# Nanobody interface changes against a Chryseomicrobium DUF4362 protein

A strand glutamate, set among isoleucines and leucines and approached by both CDR2 and CDR3 of the starting nanobody, marked the binding site on the DUF4362 domain-containing protein from Chryseomicrobium.

Target sequence, possibly one domain of the protein: MKKLSLFGMFLLILLAGCQFENIPDVIEHQGGNFENDEYFGAFIKNIEAGISDQVDYVRYGEEGEEIVTKLRFNGSEIHVGTYVGWRTIEKFTCLSAEQQGFEESISFLLKDCSGDITGHLELASYPLSSEEENQ

Starting nanobody: QVQLVESGGGLVQAGGSLRLSCAASGFTVRYAITWWYRQAPGKEREWVAAIVGSRGITWYADSVKGRFTISRDNAKNTVYLQMNSLKPEDTAVYYCNVEPLYGSGGSGSYWGQGTQVTVSA

Here is the predicted structure of the unmutated complex.
Amino acid sequence: MKKLSLFGMFLLILLAGCQFENIPDVIEHQGGNFENDEYFGAFIKNIEAGISDQVDYVRYGEEGEEIVTKLRFNGSEIHVGTYVGWRTIEKFTCLSAEQQGFEESISFLLKDCSGDITGHLELASYPLSSEEENQ
Amino acid sequence: QVQLVESGGGLVQAGGSLRLSCAASGFTVRYAITWWYRQAPGKEREWVAAIVGSRGITWYADSVKGRFTISRDNAKNTVYLQMNSLKPEDTAVYYCNVEPLYGSGGSGSYWGQGTQVTVSA
Repeated sequence: MKKLSLFGMFLLILLAGCQFENIPDVIEHQGGNFENDEYFGAFIKNIEAGISDQVDYVRYGEEGEEIVTKLRFNGSEIHVGTYVGWRTIEKFTCLSAEQQGFEESISFLLKDCSGDITGHLELASYPLSSEEENQ
Repeated sequence: QVQLVESGGGLVQAGGSLRLSCAASGFTVRYAITWWYRQAPGKEREWVAAIVGSRGITWYADSVKGRFTISRDNAKNTVYLQMNSLKPEDTAVYYCNVEPLYGSGGSGSYWGQGTQVTVSA
């Protein structure tokens, strides 16, 4: 990526200027409302394209404890870690991910996992929004 | 349907031991955090121990550290609380709570109906 046309330089500068170092958070609030769940779909599109990507899935336990599952796609594999505070709860690696639509919900699936989780795993299930239902 | 059934409560003298069980059906404890909570009359519910089903990582409240041991048997889909050196202040209804790590959609967690533990002086 060192040799770019002048037009390509402007495009990369704009992309770099809009690039965030922050990892996107999908947040499941207590009560089941999701925030930023579109990042799950974006993550899957990047996996399908072979583009490295990452997303953090945050939810809360009964006592309000933060549970974070970190997804890290390196271009080949999805490395997954689940944490409560600074304690690592689980680590595993999956080969692919997909979303499965149902009448009133979407399931985010991790597939071909190995490590602390084996096989496939439903990571999250979230309701269709009213905007999504109208589409 | 998810069900949690606690058992093993009873009356015991101070210094005694009890073993509680939480048998789960309708989901697997392997991919969950299972908590033991207790609630004494007129007091707020408090957690006492927790275990991750897959790795067996545990937490204990300071009030029970060294006396209580949480464990699980994933093949039986059951979580246990071994309570040793029991004190009268351990008297409470003990509840298991199962908190799935994945696949949750707003339900959060599941509760059993509880089992009474009474520790006499």

All structures and effects were computed, and none was measured experimentally. Residues were numbered sequentially along each chain, not by an antibody scheme. Each variant was built on, and compared with, the best design so far, called the incumbent. Residues belong to the binder unless marked as the target's.

(1) I33→F was predicted to impair binding greatly. In CDR1, I33 had only grazed target V84, and with phenylalanine the nanobody could not be placed reliably. The position may have lacked room for a larger side chain.

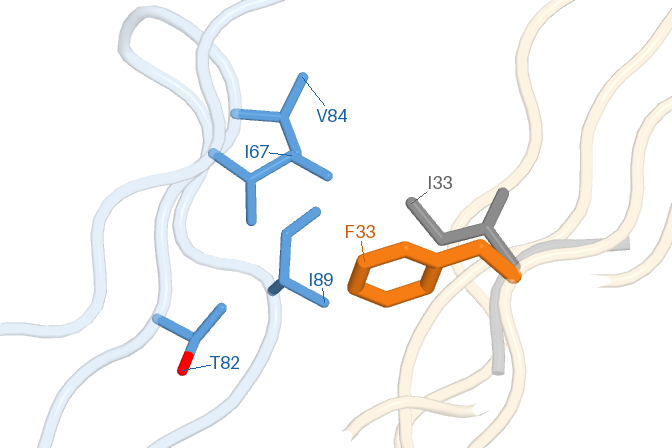
I33→F laid onto the earlier pose, with the old side chain in gray, the new in orange, and target I67, T82, V84 and I89 in blue. The close-ups each come from a single predicted structure, whose polar contacts are dashed; the discussion ignores those that don't recur across predictions.

(2) With S109→Y, predicted binding was much weaker. The CDR3 serine had hydrogen-bonded to target E62, whereas tyrosine lay against target G61 and E62 and the nanobody shifted. A small polar group probably suited this acidic loop better than a ring.

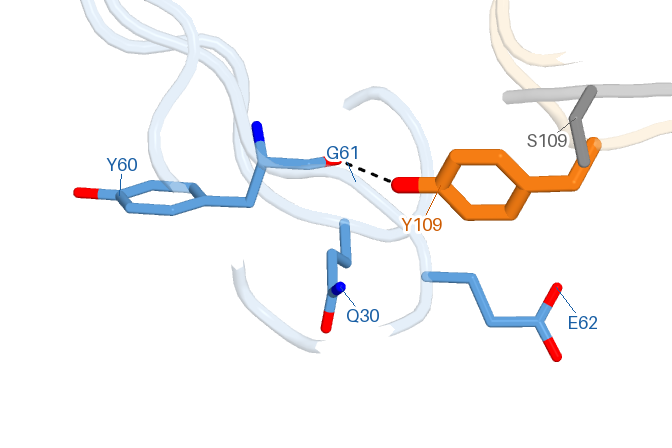
S109→Y beside target Q30, Y60, G61 and E62.

(3) S54→A was predicted to improve binding. In CDR2, serine's hydrogen bond to target E90 gave way to one from the alanine backbone, along with packing against target E90 and D116. L101 also gained contact with target I67, and Y102 with target T82 and I117, suggesting that both loops settled more closely. This variant became the incumbent.

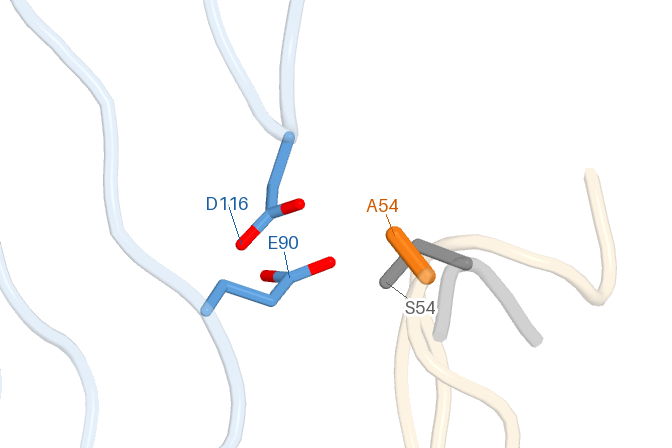
S54→A beside target E90 and D116.

(4) The predicted effect of R30→S/I57→V was positive. Position 30 in CDR1 was marginal to the interface before and after. In CDR2, valine kept the packing against target I89 and added target R87, while R55 reached target E90 and W59 regained target I89. A closer CDR2 fit was plausible, although neither change was tested alone. Both were carried forward.

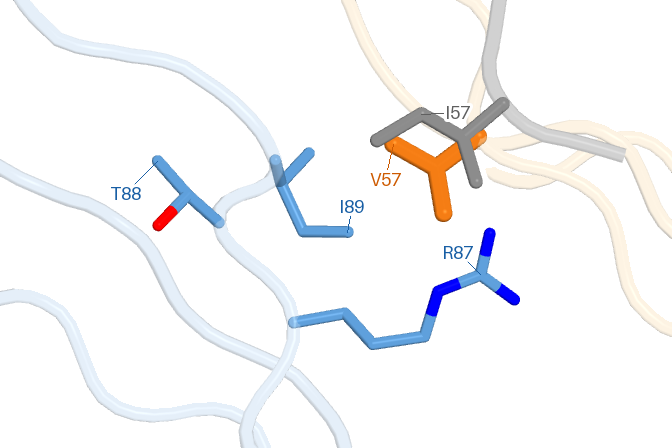
I57→V with target R87, T88 and I89.

(5) Y31→L/G105→R gave stronger predicted binding. Leucine preserved the CDR1 contact with target I117. Where the CDR3 glycine had made little contact, arginine formed a salt bridge with target E28, hydrogen-bonded to the backbone of target Y60 and lay against target R59 despite their like charges. These gains may have outweighed a lost backbone bond from G106 to target E28, but the two changes were not separated. Both entered the incumbent.

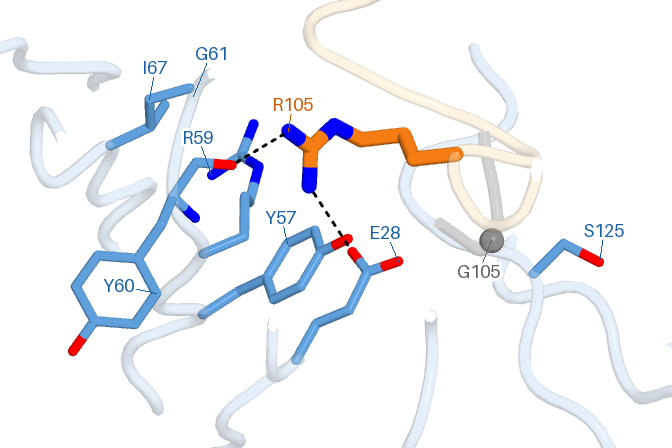
G105→R among target residues including E28, R59 and Y60.

(6) R55→W left predicted binding essentially unchanged, and the incumbent was retained. Like the CDR2 arginine, tryptophan paired backbone to backbone with target I89 and packed against target I89 and E90. A hydrogen bond replaced the salt bridge to target D116, so the positive charge itself appeared dispensable.

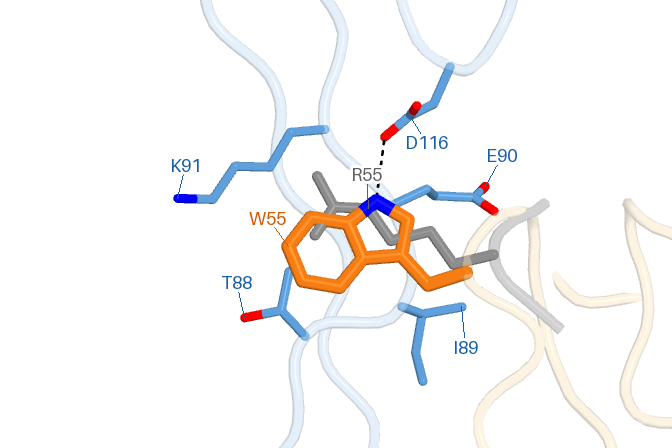
R55→W with target T88, I89, E90, K91 and D116.

(7) For R55→T, the predicted effect was negative. Threonine still touched target E90 and D116, but lost the salt bridge and both the backbone pairing and packing with target I89. The CDR1 contacts of L31 and W35 also disappeared. A short, branched side chain apparently held CDR2 less well against the target strand.

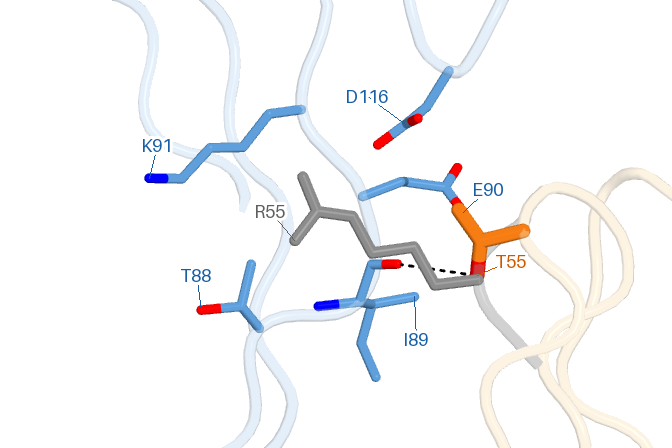
R55→T with target T88, I89, E90, K91 and D116.

(8) Predicted binding was far weaker with G53→H/S104→T. In CDR3, threonine gained a hydrogen bond to target S125. Histidine found no stable partner where the CDR2 glycine had skimmed target I89 and E90, and W35, Y37 and W47 lost interactions with target E63. Crowding at position 53 was one possible cause, though it was not isolated.

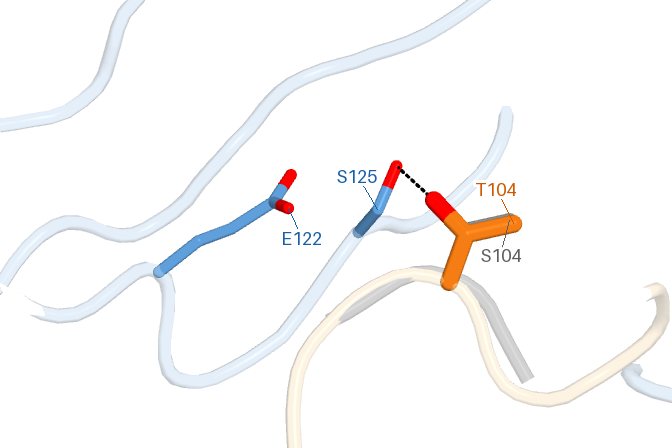
S104→T beside target E122 and S125.

(9) R55→S/W59→Q was predicted to impair binding. Serine hydrogen-bonded to the backbone of target I89 but lacked arginine's packing and salt bridge. Glutamine scarcely reached target R87, whereas tryptophan had covered target V84, R87 and I89. Together, the smaller side chains probably left too much of this patch uncovered.

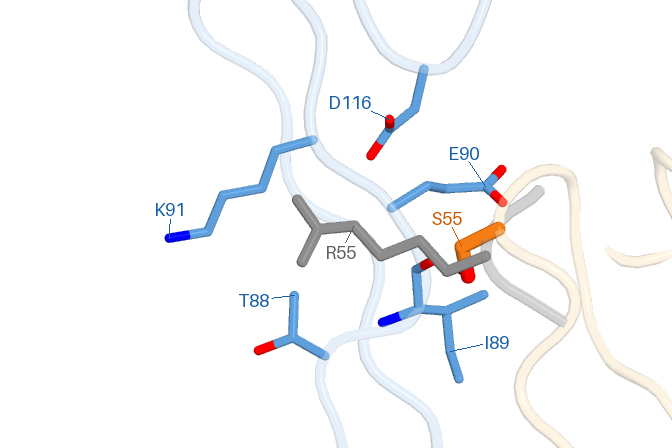
R55→S with target T88, I89, E90, K91 and D116.

(10) The predicted effect of W35→I was neutral, and the change was not kept. Tryptophan's packing against target E63 and E65 was lost, as was that of framework W47 against target E63, while I33 gained target I67. Either the lost contacts contributed little or the new one compensated.

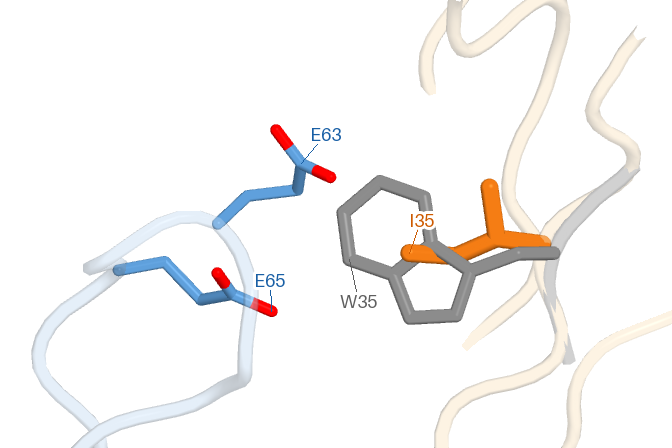
W35→I beside target E63 and E65.

(11) I33→R/N97→Q had a strongly negative predicted effect. Arginine kept isoleucine's contact with target E65 and added a salt bridge to it, position 97 remained at the fringe of target E62, and Y102 lost its packing against target T82. These contacts did not readily explain so large a decline, although limited room at position 33 would also fit the phenylalanine result.

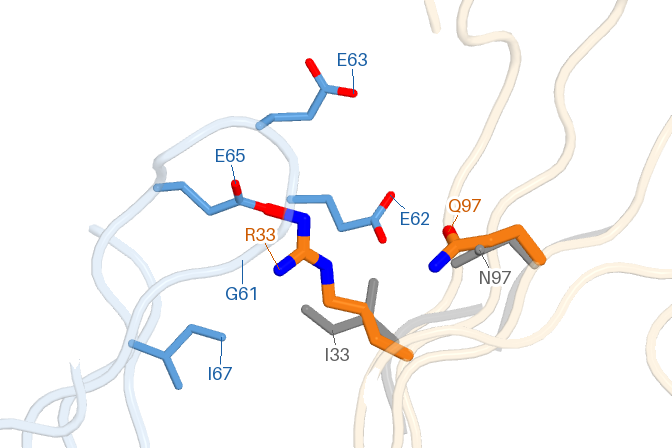
I33→R/N97→Q with target G61, E62, E63, E65 and I67.

(12) Y102→V/G103→T was predicted to impair binding severely. Valine still met target L121 and L123 but lost tyrosine's hydrogen bonds to target T82 and E90 and its reach to target I117. Threonine lacked glycine's backbone pairing with target E122, L123 and S125, and the salt bridge from R105 to target E28 also broke. Either change could have loosened CDR3.

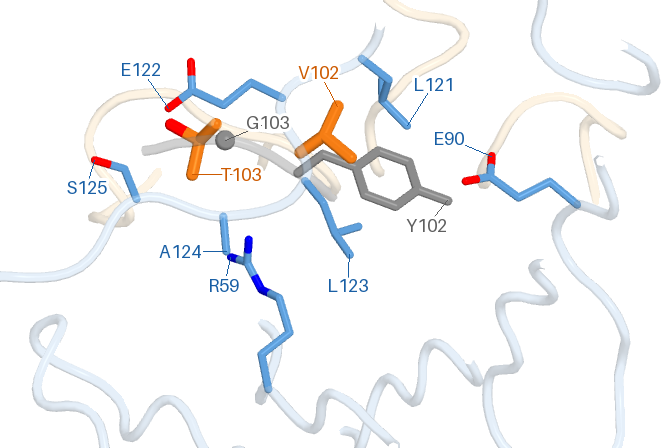
Y102→V/G103→T with target R59, E90 and L121 through S125.

(13) G53→W/L101→Q made predicted binding much weaker. No dependable arrangement of the complex emerged, so new contacts could not be assigned. Leucine had rested on target I67 and made a backbone hydrogen bond to target R59. Added polarity there, or bulk in place of the CDR2 glycine, may have been responsible.

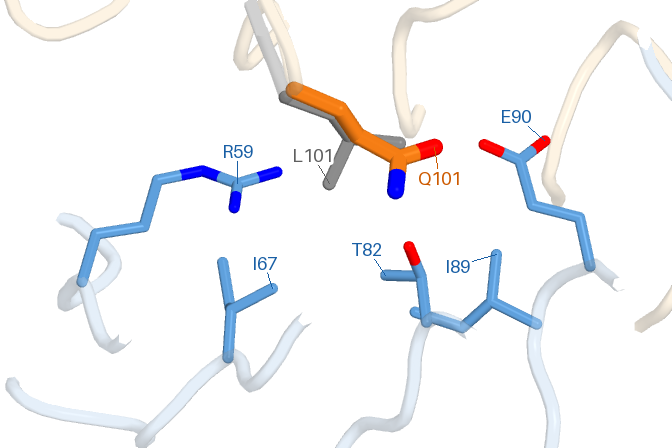
L101→Q with target R59, I67, T82, I89 and E90.

(14) With E99→Y/Y102→R, the predicted effect was large and negative. Y99 removed a like-charge approach to target E65 and packed against target R59, G61 and I67, but gave up a hydrogen bond to the backbone of target E62. R102 formed a salt bridge with target E90 while losing target T82 and L123. As in variant 12, removal of Y102 was a plausible but unisolated cause.

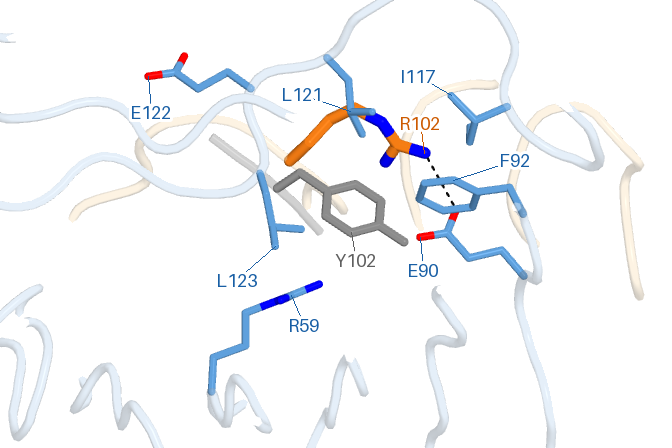
Y102→R among target residues including E90, I117, L121 and L123.

(15) Predicted binding was weaker for L31→Y/R55→Y. Position 31 touched target I117 with either side chain. Y55 hydrogen-bonded to target D116, as tryptophan had, but lacked the backbone pairing with target I89, and neither it nor A54 packed against target E90. An aromatic ring alone seemed insufficient, although the reversion at position 31 may have contributed.

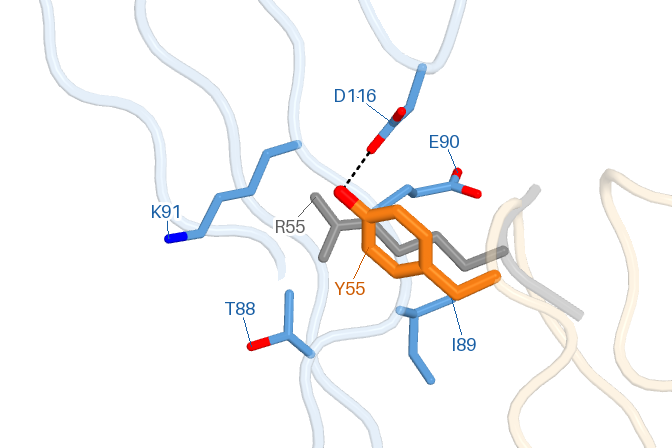
R55→Y with target T88, I89, E90, K91 and D116.

(16) G53→N/R55→V was predicted to impair binding greatly. Asparagine made no persistent contact, and of arginine's interactions valine retained only packing against target D116. L31 and W35 lost their contacts too. The pattern resembled that of threonine at position 55, and replacing G53 may have added to the cost.

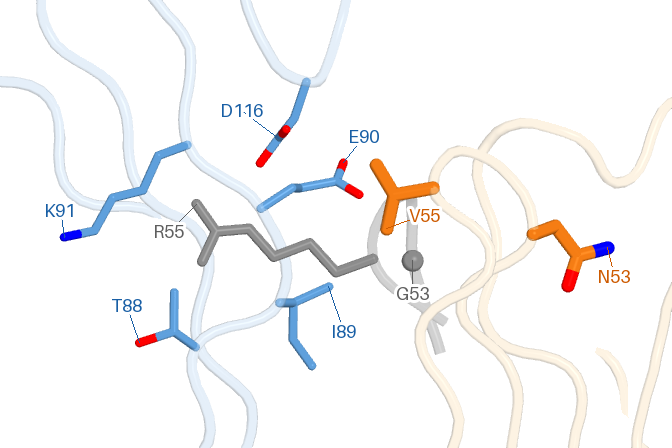
G53→N/R55→V with target T88, I89, E90, K91 and D116.

The best design overall was variant 5, which carried R30→S/Y31→L/S54→A/I57→V/G105→R. Its interface was modelled with confidence, and its predicted binding was far stronger than that of the starting nanobody.

Final nanobody: QVQLVESGGGLVQAGGSLRLSCAASGFTVSLAITWWYRQAPGKEREWVAAIVGARGVTWYADSVKGRFTISRDNAKNTVYLQMNSLKPEDTAVYYCNVEPLYGSRGSGSYWGQGTQVTVSA

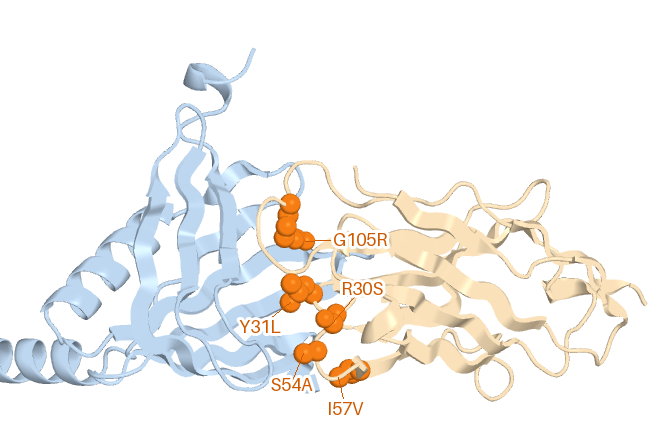
The final complex, with the target in pale blue, the binder in pale orange and side chains that differ from the start as orange spheres.

In CDR2, the predictions favored a close fit along target R87 to E90. That meant alanine at 54 and, at 55, arginine or tryptophan, which kept the backbone paired with target I89 while reaching target D116. V57 and W59 supplied the neighboring nonpolar cover. In CDR3, the favored design placed L101 on target I67 and used Y102 to combine hydrogen bonds to target T82 and E90 with packing on target I117, L121 and L123. G103 paired with the target backbone, R105 met target E28, and a small polar S109 bonded to target E62. In CDR1, L31 rested on target I117, and position 35 tolerated isoleucine.

The predictions disfavored an aromatic ring at 33 or 109 and short side chains at 55. On the evidence of paired changes only, they also disfavored replacing G53, L101, Y102 or G103. Although the site was acidic, arginine at 33 or 102 formed salt bridges in variants with much weaker predicted binding, so the predictions appeared to favor shape and backbone pairing over charge matching alone.